# A Small Protein Binder for Ribosomal Protein L25 (Ctc) of *Clostridium cadaveris*: Effects of Interface Mutations

## The chemical problem posed by the site

The target was ribosomal protein L25, also called general stress protein Ctc, from *Clostridium cadaveris*. Proteins of this family bind 5S ribosomal RNA. The sequence used here may represent one domain of the protein.

Target sequence: MEAKTFKVYQRTKNEKINQLRKNKEIPCVIYGKSLEQSLLIKIDKSELIRMLNSKNVNSLITFRLNRKRLKCLIKEVQKDNNHDILHIDLLCLNKKKVVI

The site on this protein is chemically mixed. Basic residues (R11, K13, K16, K33, K73, K75, K79) lie among acidic ones (E15, E36, E76, D89), so a charge that suits one neighbour may offend the next. Between them are greasy or aromatic patches: I17, L20 and P27 in one area, Y31 in another, and L86 beside H87 in a third. The loop from G32 to S38 also offers backbone groups that can be hydrogen-bonded. A binder must therefore match charge, bury nonpolar surface and satisfy polar backbone at once.

The starting design was a minibinder of 92 residues.

Starting design: DLKLVGQLKFDKKKNEFVIDSKKEISSDVLGKAYVLKDGTITLFDTKGKLLATDKIQNDDNNGIGSVQMKTPKGTFFARKKRDETVRIFLIE

In silico complex, binder last:
Amino acid sequence: MEAKTFKVYQRTKNEKINQLRKNKEIPCVIYGKSLEQSLLIKIDKSELIRMLNSKNVNSLITFRLNRKRLKCLIKEVQKDNNHDILHIDLLCLNKKKVVI
Amino acid sequence: DLKLVGQLKFDKKKNEFVIDSKKEISSDVLGKAYVLKDGTITLFDTKGKLLATDKIQNDDNNGIGSVQMKTPKGTFFARKKRDETVRIFLIE
């Protein structure tokens, strides 16, 4: 369970990509029926690498945002021309409505 | 999980997004979609009734953006990519 839980932080749309890259953070969006609005989040690159090196990238992954647990599938990974990850799309499959 | 129901590409001459000619809207719930340069997105059902209007917000500074839209006919997710395509999904 702990190996499948990855800590993420909420971000604002005004945070610049260059600042995220300097801080070694990858922007993500979480969306899904259980969310009223999509969530702008960021994940540390070390956590992302740990997630991608686990063999469960095609399965349900649990993210921790503050005290909330979001069970998501990775739906898309956007990369630049150097194959560096720019952004990740996460589909939240929680059955119960999640607020904030 | 996600069903692709529409795709648009930015037309520089018209200064607006237009239906990608190779990707017609194929949905029994979504009839038409309009996307403006500023990211305003408007969805109509197959009977021409307004489903939602919202704005695709950039997720980063490089033109990647998205919006989730809850409607009476379902929850849609629109993804704008750096190549200036907009894909519209129905979340099932």

Its L2, F77 and I91 lay against the target's Y31. Its Q68 and K70 reached the backbone of the G32–L35 stretch, R79 paired with D89, and K81 paired with E76. The binder loop around residues 57–64 covered K13, I17, Q78 and H87. Each mutant below was built on the best design so far, and both the structures and the verdicts on binding came from computation, not from experiment.

## Q68L

The mutation Q68L, made in the starting design, was predicted to weaken binding. Q68 sits on strand 6 of the binder, where its side chain hydrogen-bonded to the backbone of the target's G32 and L35. In the mutant, L68 rested on the target's Q37 instead, and both hydrogen bonds were gone. Elsewhere, the binder's R79 gained a hydrogen bond to H87, while D59 lost its packing against that same histidine. The likely reason for the decline is that leucine, being nonpolar, could not replace the hydrogen bonds of glutamine. The starting design remained the best so far.

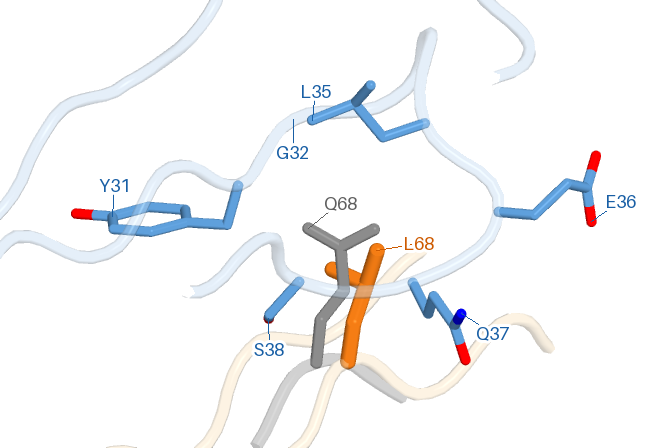
Close-up of Q68L with the old side chain in gray, the new one in orange and the target's residues in blue, among them G32, L35 and Q37. Throughout, dashed lines are the polar contacts of just the one model drawn; the discussion ignores those that don't recur across predictions.

## L2W and I91Q

The double mutant L2W, I91Q was far inferior by the score. L2, on strand 1 of the binder, had lain against the target's Y31 and K75; I91, on strand 8, had covered Y31, G32 and K33. The modelled complex of the mutant was too uncertain for its new contacts to be read. One plausible reason is that the pair put a much bulkier side chain at one nonpolar position and a polar one at the other, both beside Y31. The two mutations were made together, so the harm cannot be assigned to either. The starting design was kept.

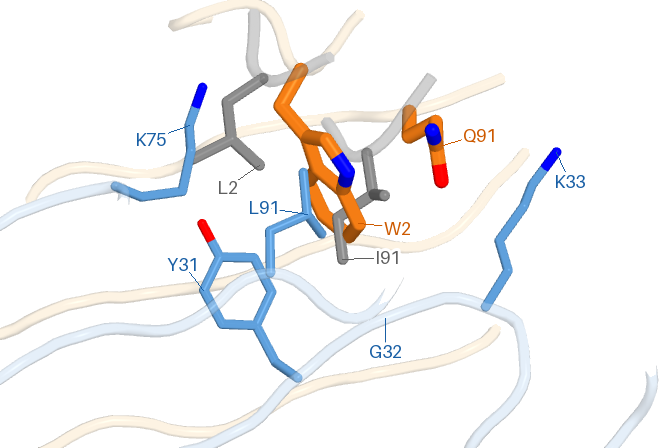
Close-up of L2W and I91Q, with the target's Y31, G32, K33, K75 and L91.

## I64V and R82Q

With I64V and R82Q combined, predicted binding was essentially unchanged. Both positions are in binder loops. I64 had packed against the target's Q78 and H87, and R82 against L86. In the mutant, V64 kept only a slight touch on Q78, and Q82 only a slight touch on L86. The binder's D59 also lost its backbone hydrogen bond to R11 and its packing on H87. So many weakened contacts would suggest a loss, and the contacts do not explain why none was predicted. The starting design still stood as the best so far.

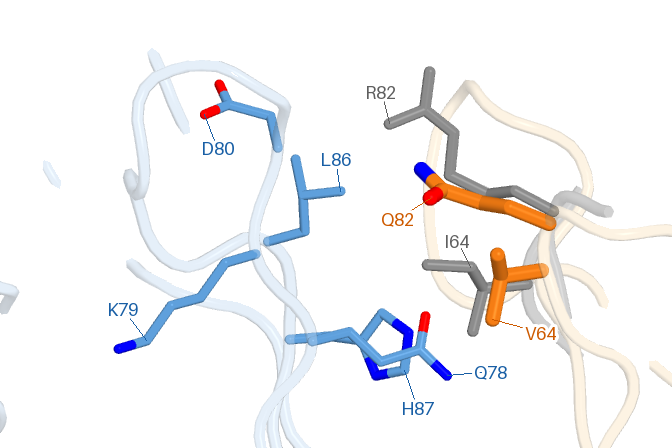
Close-up of I64V and R82Q, with the target's Q78, K79, D80, L86 and H87.

## I64Y

The single mutation I64Y was predicted to strengthen binding. The loop residue I64 had touched both Q78 and H87 of the target; Y64 stayed against Q78 but no longer met H87, and the binder's D59 lost its hydrogen bond to H87 as well. By count of contacts this looks like a retreat. The improvement may reflect the larger aromatic ring covering more of Q78, though the listed contacts do not prove it. I64Y was carried forward as the new best design so far.

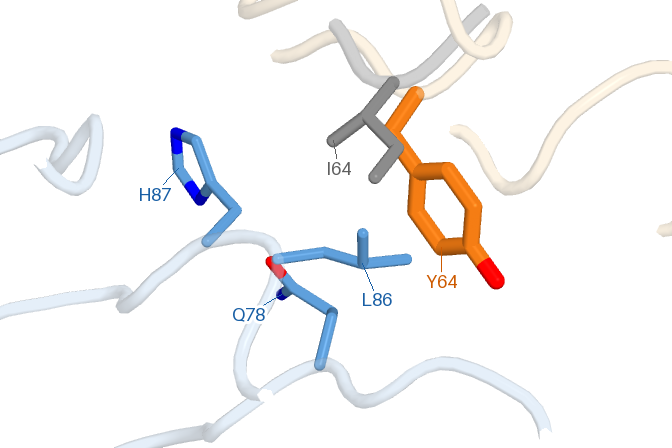
Close-up of I64Y, with the target's Q78, L86 and H87.

## N61L and T75G

Adding N61L and T75G to the I64Y design gave a mutant whose predicted affinity fell steeply. N61, in a binder loop, had packed on the target's I17, while T75, on strand 7, had only grazed K33. No reliable arrangement of the mutant on the target emerged, so the fate of those contacts is unknown. Glycine has no side chain and tends to loosen a strand, which may have contributed, but the leucine may equally have been at fault. The I64Y design was retained.

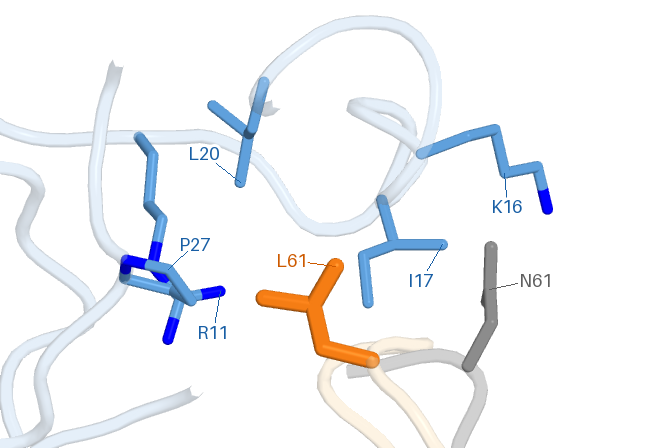
Close-up of N61L, with the target's R11, K16, I17, L20 and P27.

## D59N

The mutation D59N was predicted to be harmless, neither raising nor lowering binding appreciably. D59 lies in a binder loop, where its backbone hydrogen-bonded to the target's R11 and its side chain packed on H87, with the like charge of the target's D89 close by. N59 preserved both the backbone hydrogen bond and the packing. Because the bond to R11 came from the backbone, losing the side chain's charge probably cost little here; removing the nearby like charge brought no visible benefit either. The best design so far did not change.

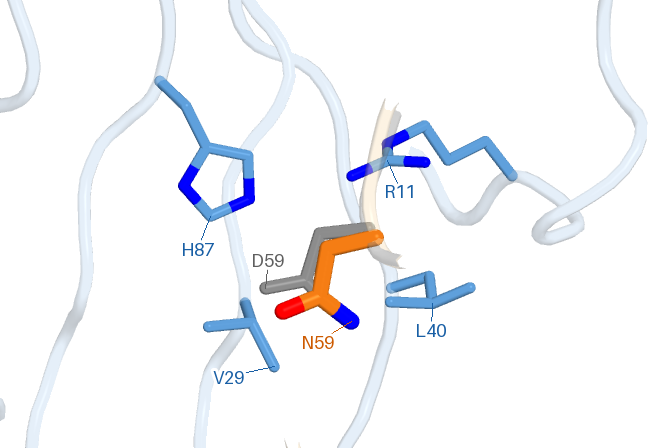
Close-up of D59N, with the target's R11, V29, L40 and H87.

## D1Q and D60A

For the double mutant D1Q, D60A, predicted binding was improved. D1, at the start of the binder, had formed a salt bridge with the target's K75; Q1 gave that up for light touches on L91 and L93. D60, in the loop, had packed on I17. A60 instead formed a hydrogen bond with I17, backbone to backbone, and packed on P27. In the same model the binder's Q57 hydrogen-bonded to K13, and D59 regained its hydrogen bond to H87. A small, uncharged alanine plausibly suits the nonpolar surface of I17 and P27 better than aspartate does, but the two mutations were not separated. The double mutant became the best design so far.

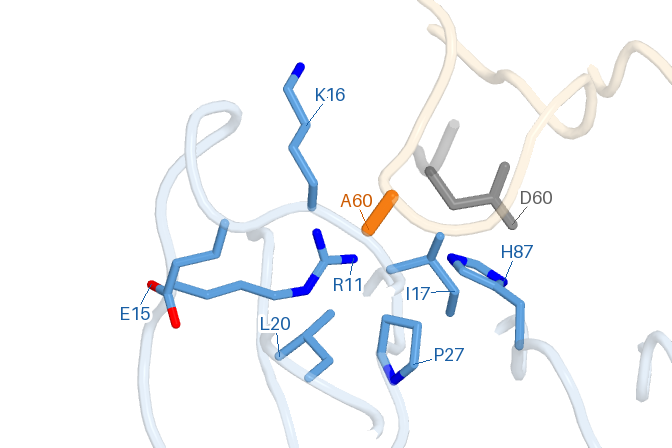
Close-up of D60A, with the target's R11, E15, K16, I17, L20, P27 and H87.

## N61S and Q68R

N61S together with Q68R was predicted to be strongly harmful. N61 had made only a light contact with the target's I17, whereas Q68 was again hydrogen-bonded through its side chain to the backbone of G32 and L35. The model of the mutant was not dependable enough to show what replaced them. Arginine is longer than glutamine and carries a positive charge, which may have been unwelcome near the target's K33, but N61S was changed at the same time. The D1Q, D60A design was kept.

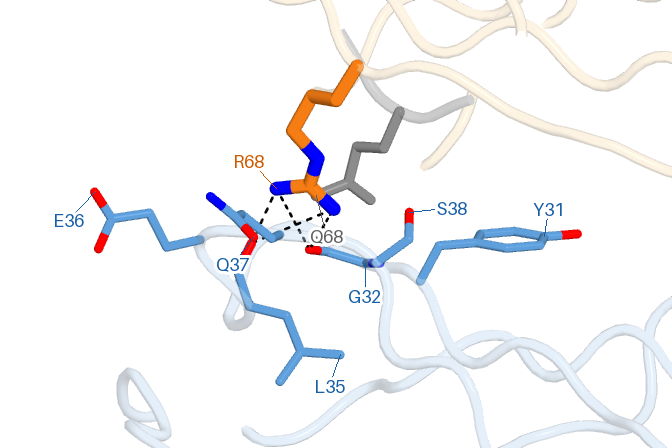
Close-up of Q68R, with the target's Y31, G32, L35, E36, Q37 and S38.

## F77I

F77I alone caused a large drop in predicted affinity. F77, on strand 7 of the binder, packed on the target's Y31, and I77 still did. R79 even gained a hydrogen bond to Y31 and a salt bridge with E76, although I91 lost its packing on Y31. The new polar contacts evidently did not compensate in the prediction. The simplest inference is that an aromatic side chain suits the face of Y31 better than a smaller aliphatic one. The best design so far was unaltered.

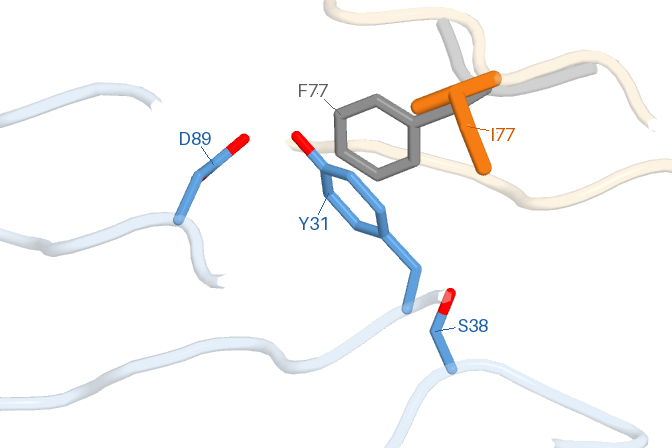
Close-up of F77I, with the target's Y31, S38 and D89.

## K81N

On its own, K81N left predicted binding about where it was. K81, on strand 7, had paired with E76 in the starting design, but in the best design so far it held no lasting contact with the target. N81 formed a hydrogen bond to E76. That new bond did not register as a gain, perhaps because it lies at a polar spot where water can serve as well. The mutation was not carried forward.

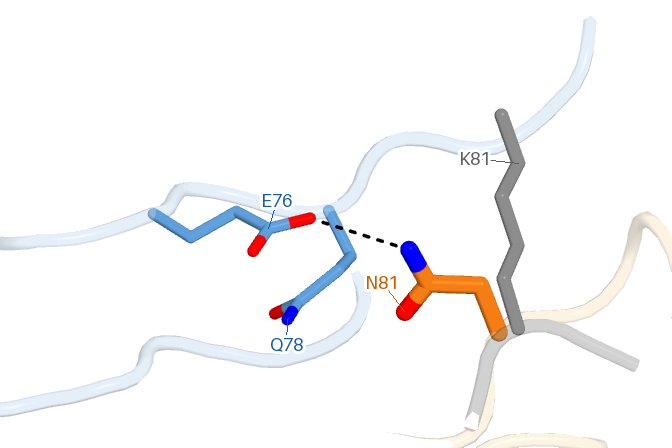
Close-up of K81N, with the target's E76 and Q78.

## I19A

The mutation I19A was likewise predicted to be neutral. I19 is on strand 2 of the binder and had no lasting contact with the target; neither did A19. The binder's D59 lost its hydrogen bond to H87 in this model, with no clear effect on the verdict. A position away from the interface would be expected to matter little to binding, provided the fold tolerates the smaller side chain. The D1Q, D60A design remained the best so far.

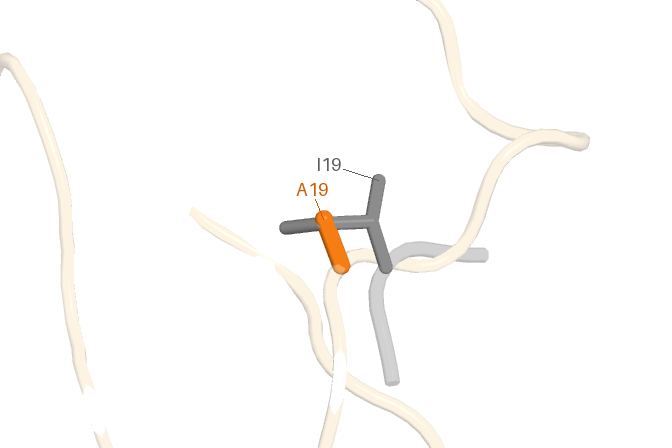
Close-up of I19A, where no target residue is close enough to be drawn.

## G74N and K81N

The pair G74N, K81N was superior by the score. Neither G74 nor K81, both on strand 7, had held a lasting contact with the target. N74 still had none, and N81 only brushed E76. Changes appeared elsewhere: the binder's N62 now packed on I17, and I91 on L91. Since K81N alone had been neutral in the same background, the predicted gain points to G74N or to the two acting together. The direct contacts of N74 do not explain it. Both mutations were carried forward.

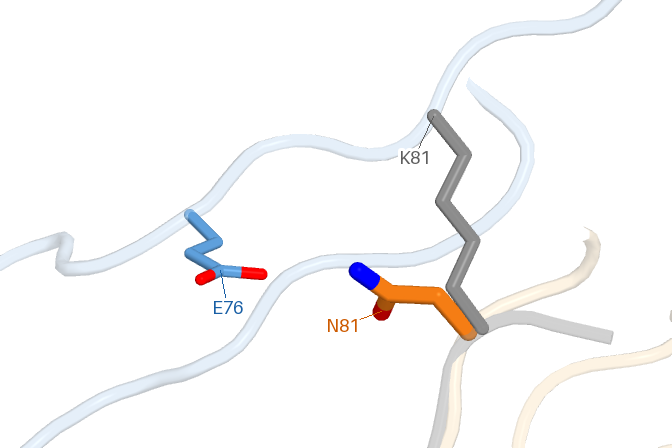
Close-up of K81N in the double mutant, with the target's E76.

## A60L and Q68F

Combining A60L with Q68F was predicted to weaken binding severely. A60, introduced earlier, packed on K16, I17 and P27 of the target and shared a backbone hydrogen bond with I17. Q68 still held the backbone of G32 and L35 through its side chain. The mutant could not be placed on the target with any assurance. Phenylalanine cannot make glutamine's side-chain hydrogen bonds, which offers one likely cause; the bulkier leucine at position 60 may be another. The design carrying G74N and K81N was retained.

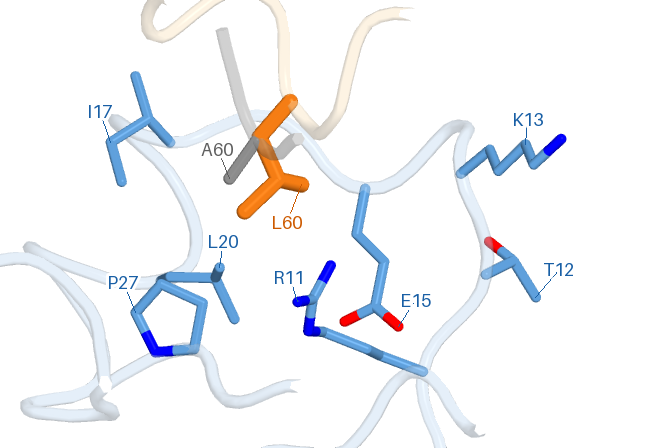
Close-up of A60L, with the target's R11, T12, K13, E15, I17, L20 and P27.

## L2V and R79W

The double mutant L2V, R79W was far worse in predicted affinity. L2 had packed on the target's Y31, K75 and L91, and R79, on strand 7, had formed a salt bridge with D89. Once more the computed pose was too doubtful to interpret. Tryptophan carries no charge with which to answer D89, a probable part of the loss, while valine is only modestly smaller than leucine. Their shares were not separated, and the best design so far stayed in place.

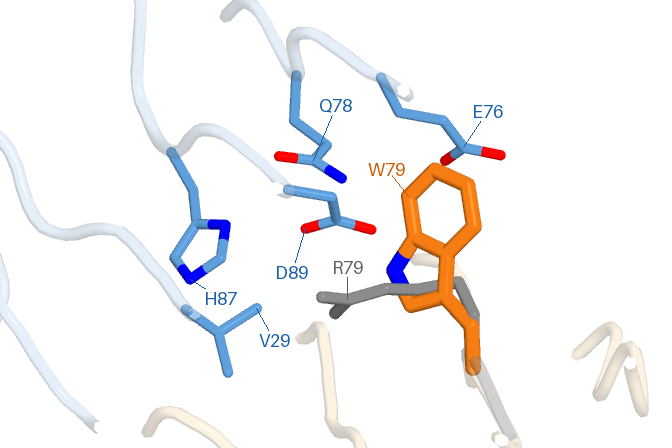
Close-up of R79W, with the variant laid onto the earlier design's pose and the target's V29, E76, Q78, H87 and D89.

## N62D

N62D neither helped nor hurt predicted binding to any clear degree. N62, in the binder loop, had packed on the target's I17, and D62 lost that contact. Its neighbours shifted too: D59 gave up its salt bridge with R11 and its hydrogen bond to H87 but packed on H87, while A60 left K16 and also packed on H87. The gains and losses may have roughly cancelled, though the contacts alone cannot settle this. The mutation was not kept.

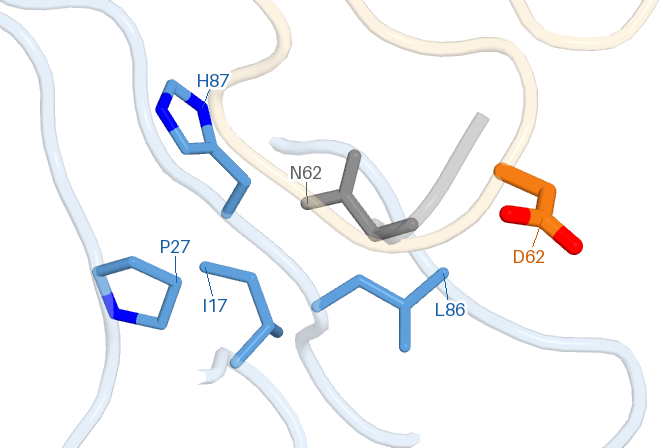
Close-up of N62D, with the target's I17, P27, L86 and H87.

## Q57H and Q68R

Q57H and Q68R, introduced together, were predicted to be very harmful. Q57, in the binder loop, had hydrogen-bonded to the target's K13, and Q68 to the backbone of G32 and L35. No trustworthy model of the mutant's contacts was obtained. Replacing the neutral glutamine at position 68 with a longer, charged side chain is again a plausible cause, but the change at position 57 prevents a firm assignment. The best design so far was left as it stood.

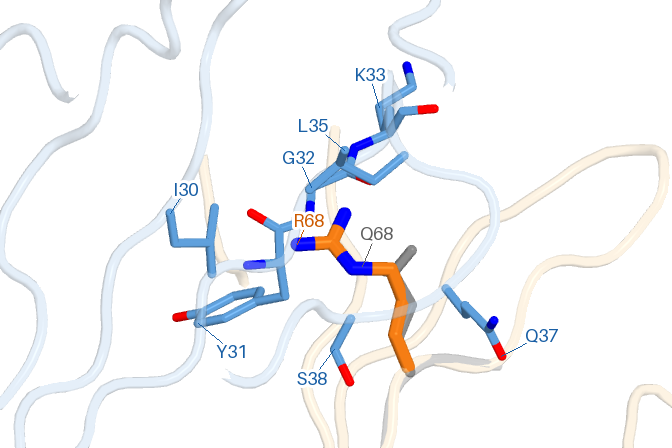
Close-up of Q68R, with the variant laid onto the earlier design's pose and the target's I30, Y31, G32, K33, L35, Q37 and S38.

## The final design

The best design overall was the one carrying D1Q, D60A, I64Y, G74N and K81N. Its predicted binding was far stronger than that of the starting design, and its modelled interface was confident.

Final design: QLKLVGQLKFDKKKNEFVIDSKKEISSDVLGKAYVLKDGTITLFDTKGKLLATDKIQNDANNGYGSVQMKTPKNTFFARKNRDETVRIFLIE

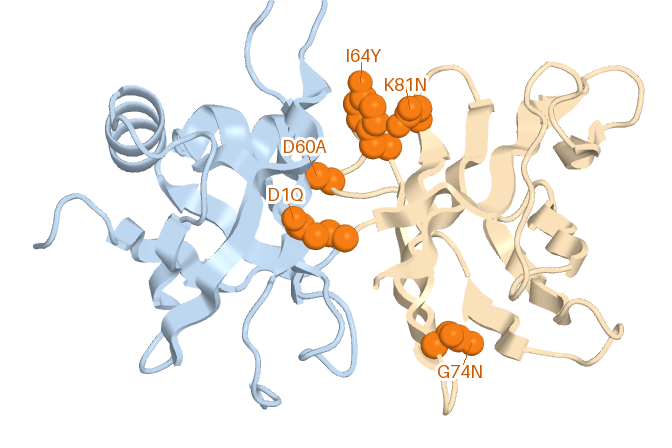
The whole final complex, with the target in pale blue, the binder in pale orange and the side chains that differ from the start as orange spheres.

## What this target wants from a binder

The predictions favor keeping glutamine at binder position 68, where its side chain holds the backbone of the target's G32 and L35. Leucine there was worse on its own, and arginine and phenylalanine appeared only in mutants that fared far worse, though always with a second mutation. K70 serves the same stretch, bonding to the backbone of K33 and L35, but it was never varied.

Around the target's Y31, nonpolar side chains are favored. F77 has the clearest support, since isoleucine alone cost much predicted affinity. L2 and I91 also belong to this patch, but they were changed only in pairs, so their individual weight is uncertain. R79 faces D89, where a positive charge makes chemical sense; its one replacement, tryptophan, failed in company with L2V.

In the loop, a tyrosine at position 64 is favored beside Q78. A small alanine at position 60 accompanied a gain near I17 and P27, and leucine there accompanied a large loss, but neither was tested alone. Positions 59 and 62 appear tolerant, each accepting an exchange between aspartate and asparagine without clear change. Position 81 accepts asparagine, and G74N seems helpful at least alongside it, for reasons the contacts do not reveal.

Above all, the predictions advise against trading the side-chain hydrogen bonds at position 68 for grease or the aromatic ring at position 77 for a smaller side chain. They also show that a tally of contacts can mislead: I64Y lost contacts and improved, whereas F77I gained polar ones and declined.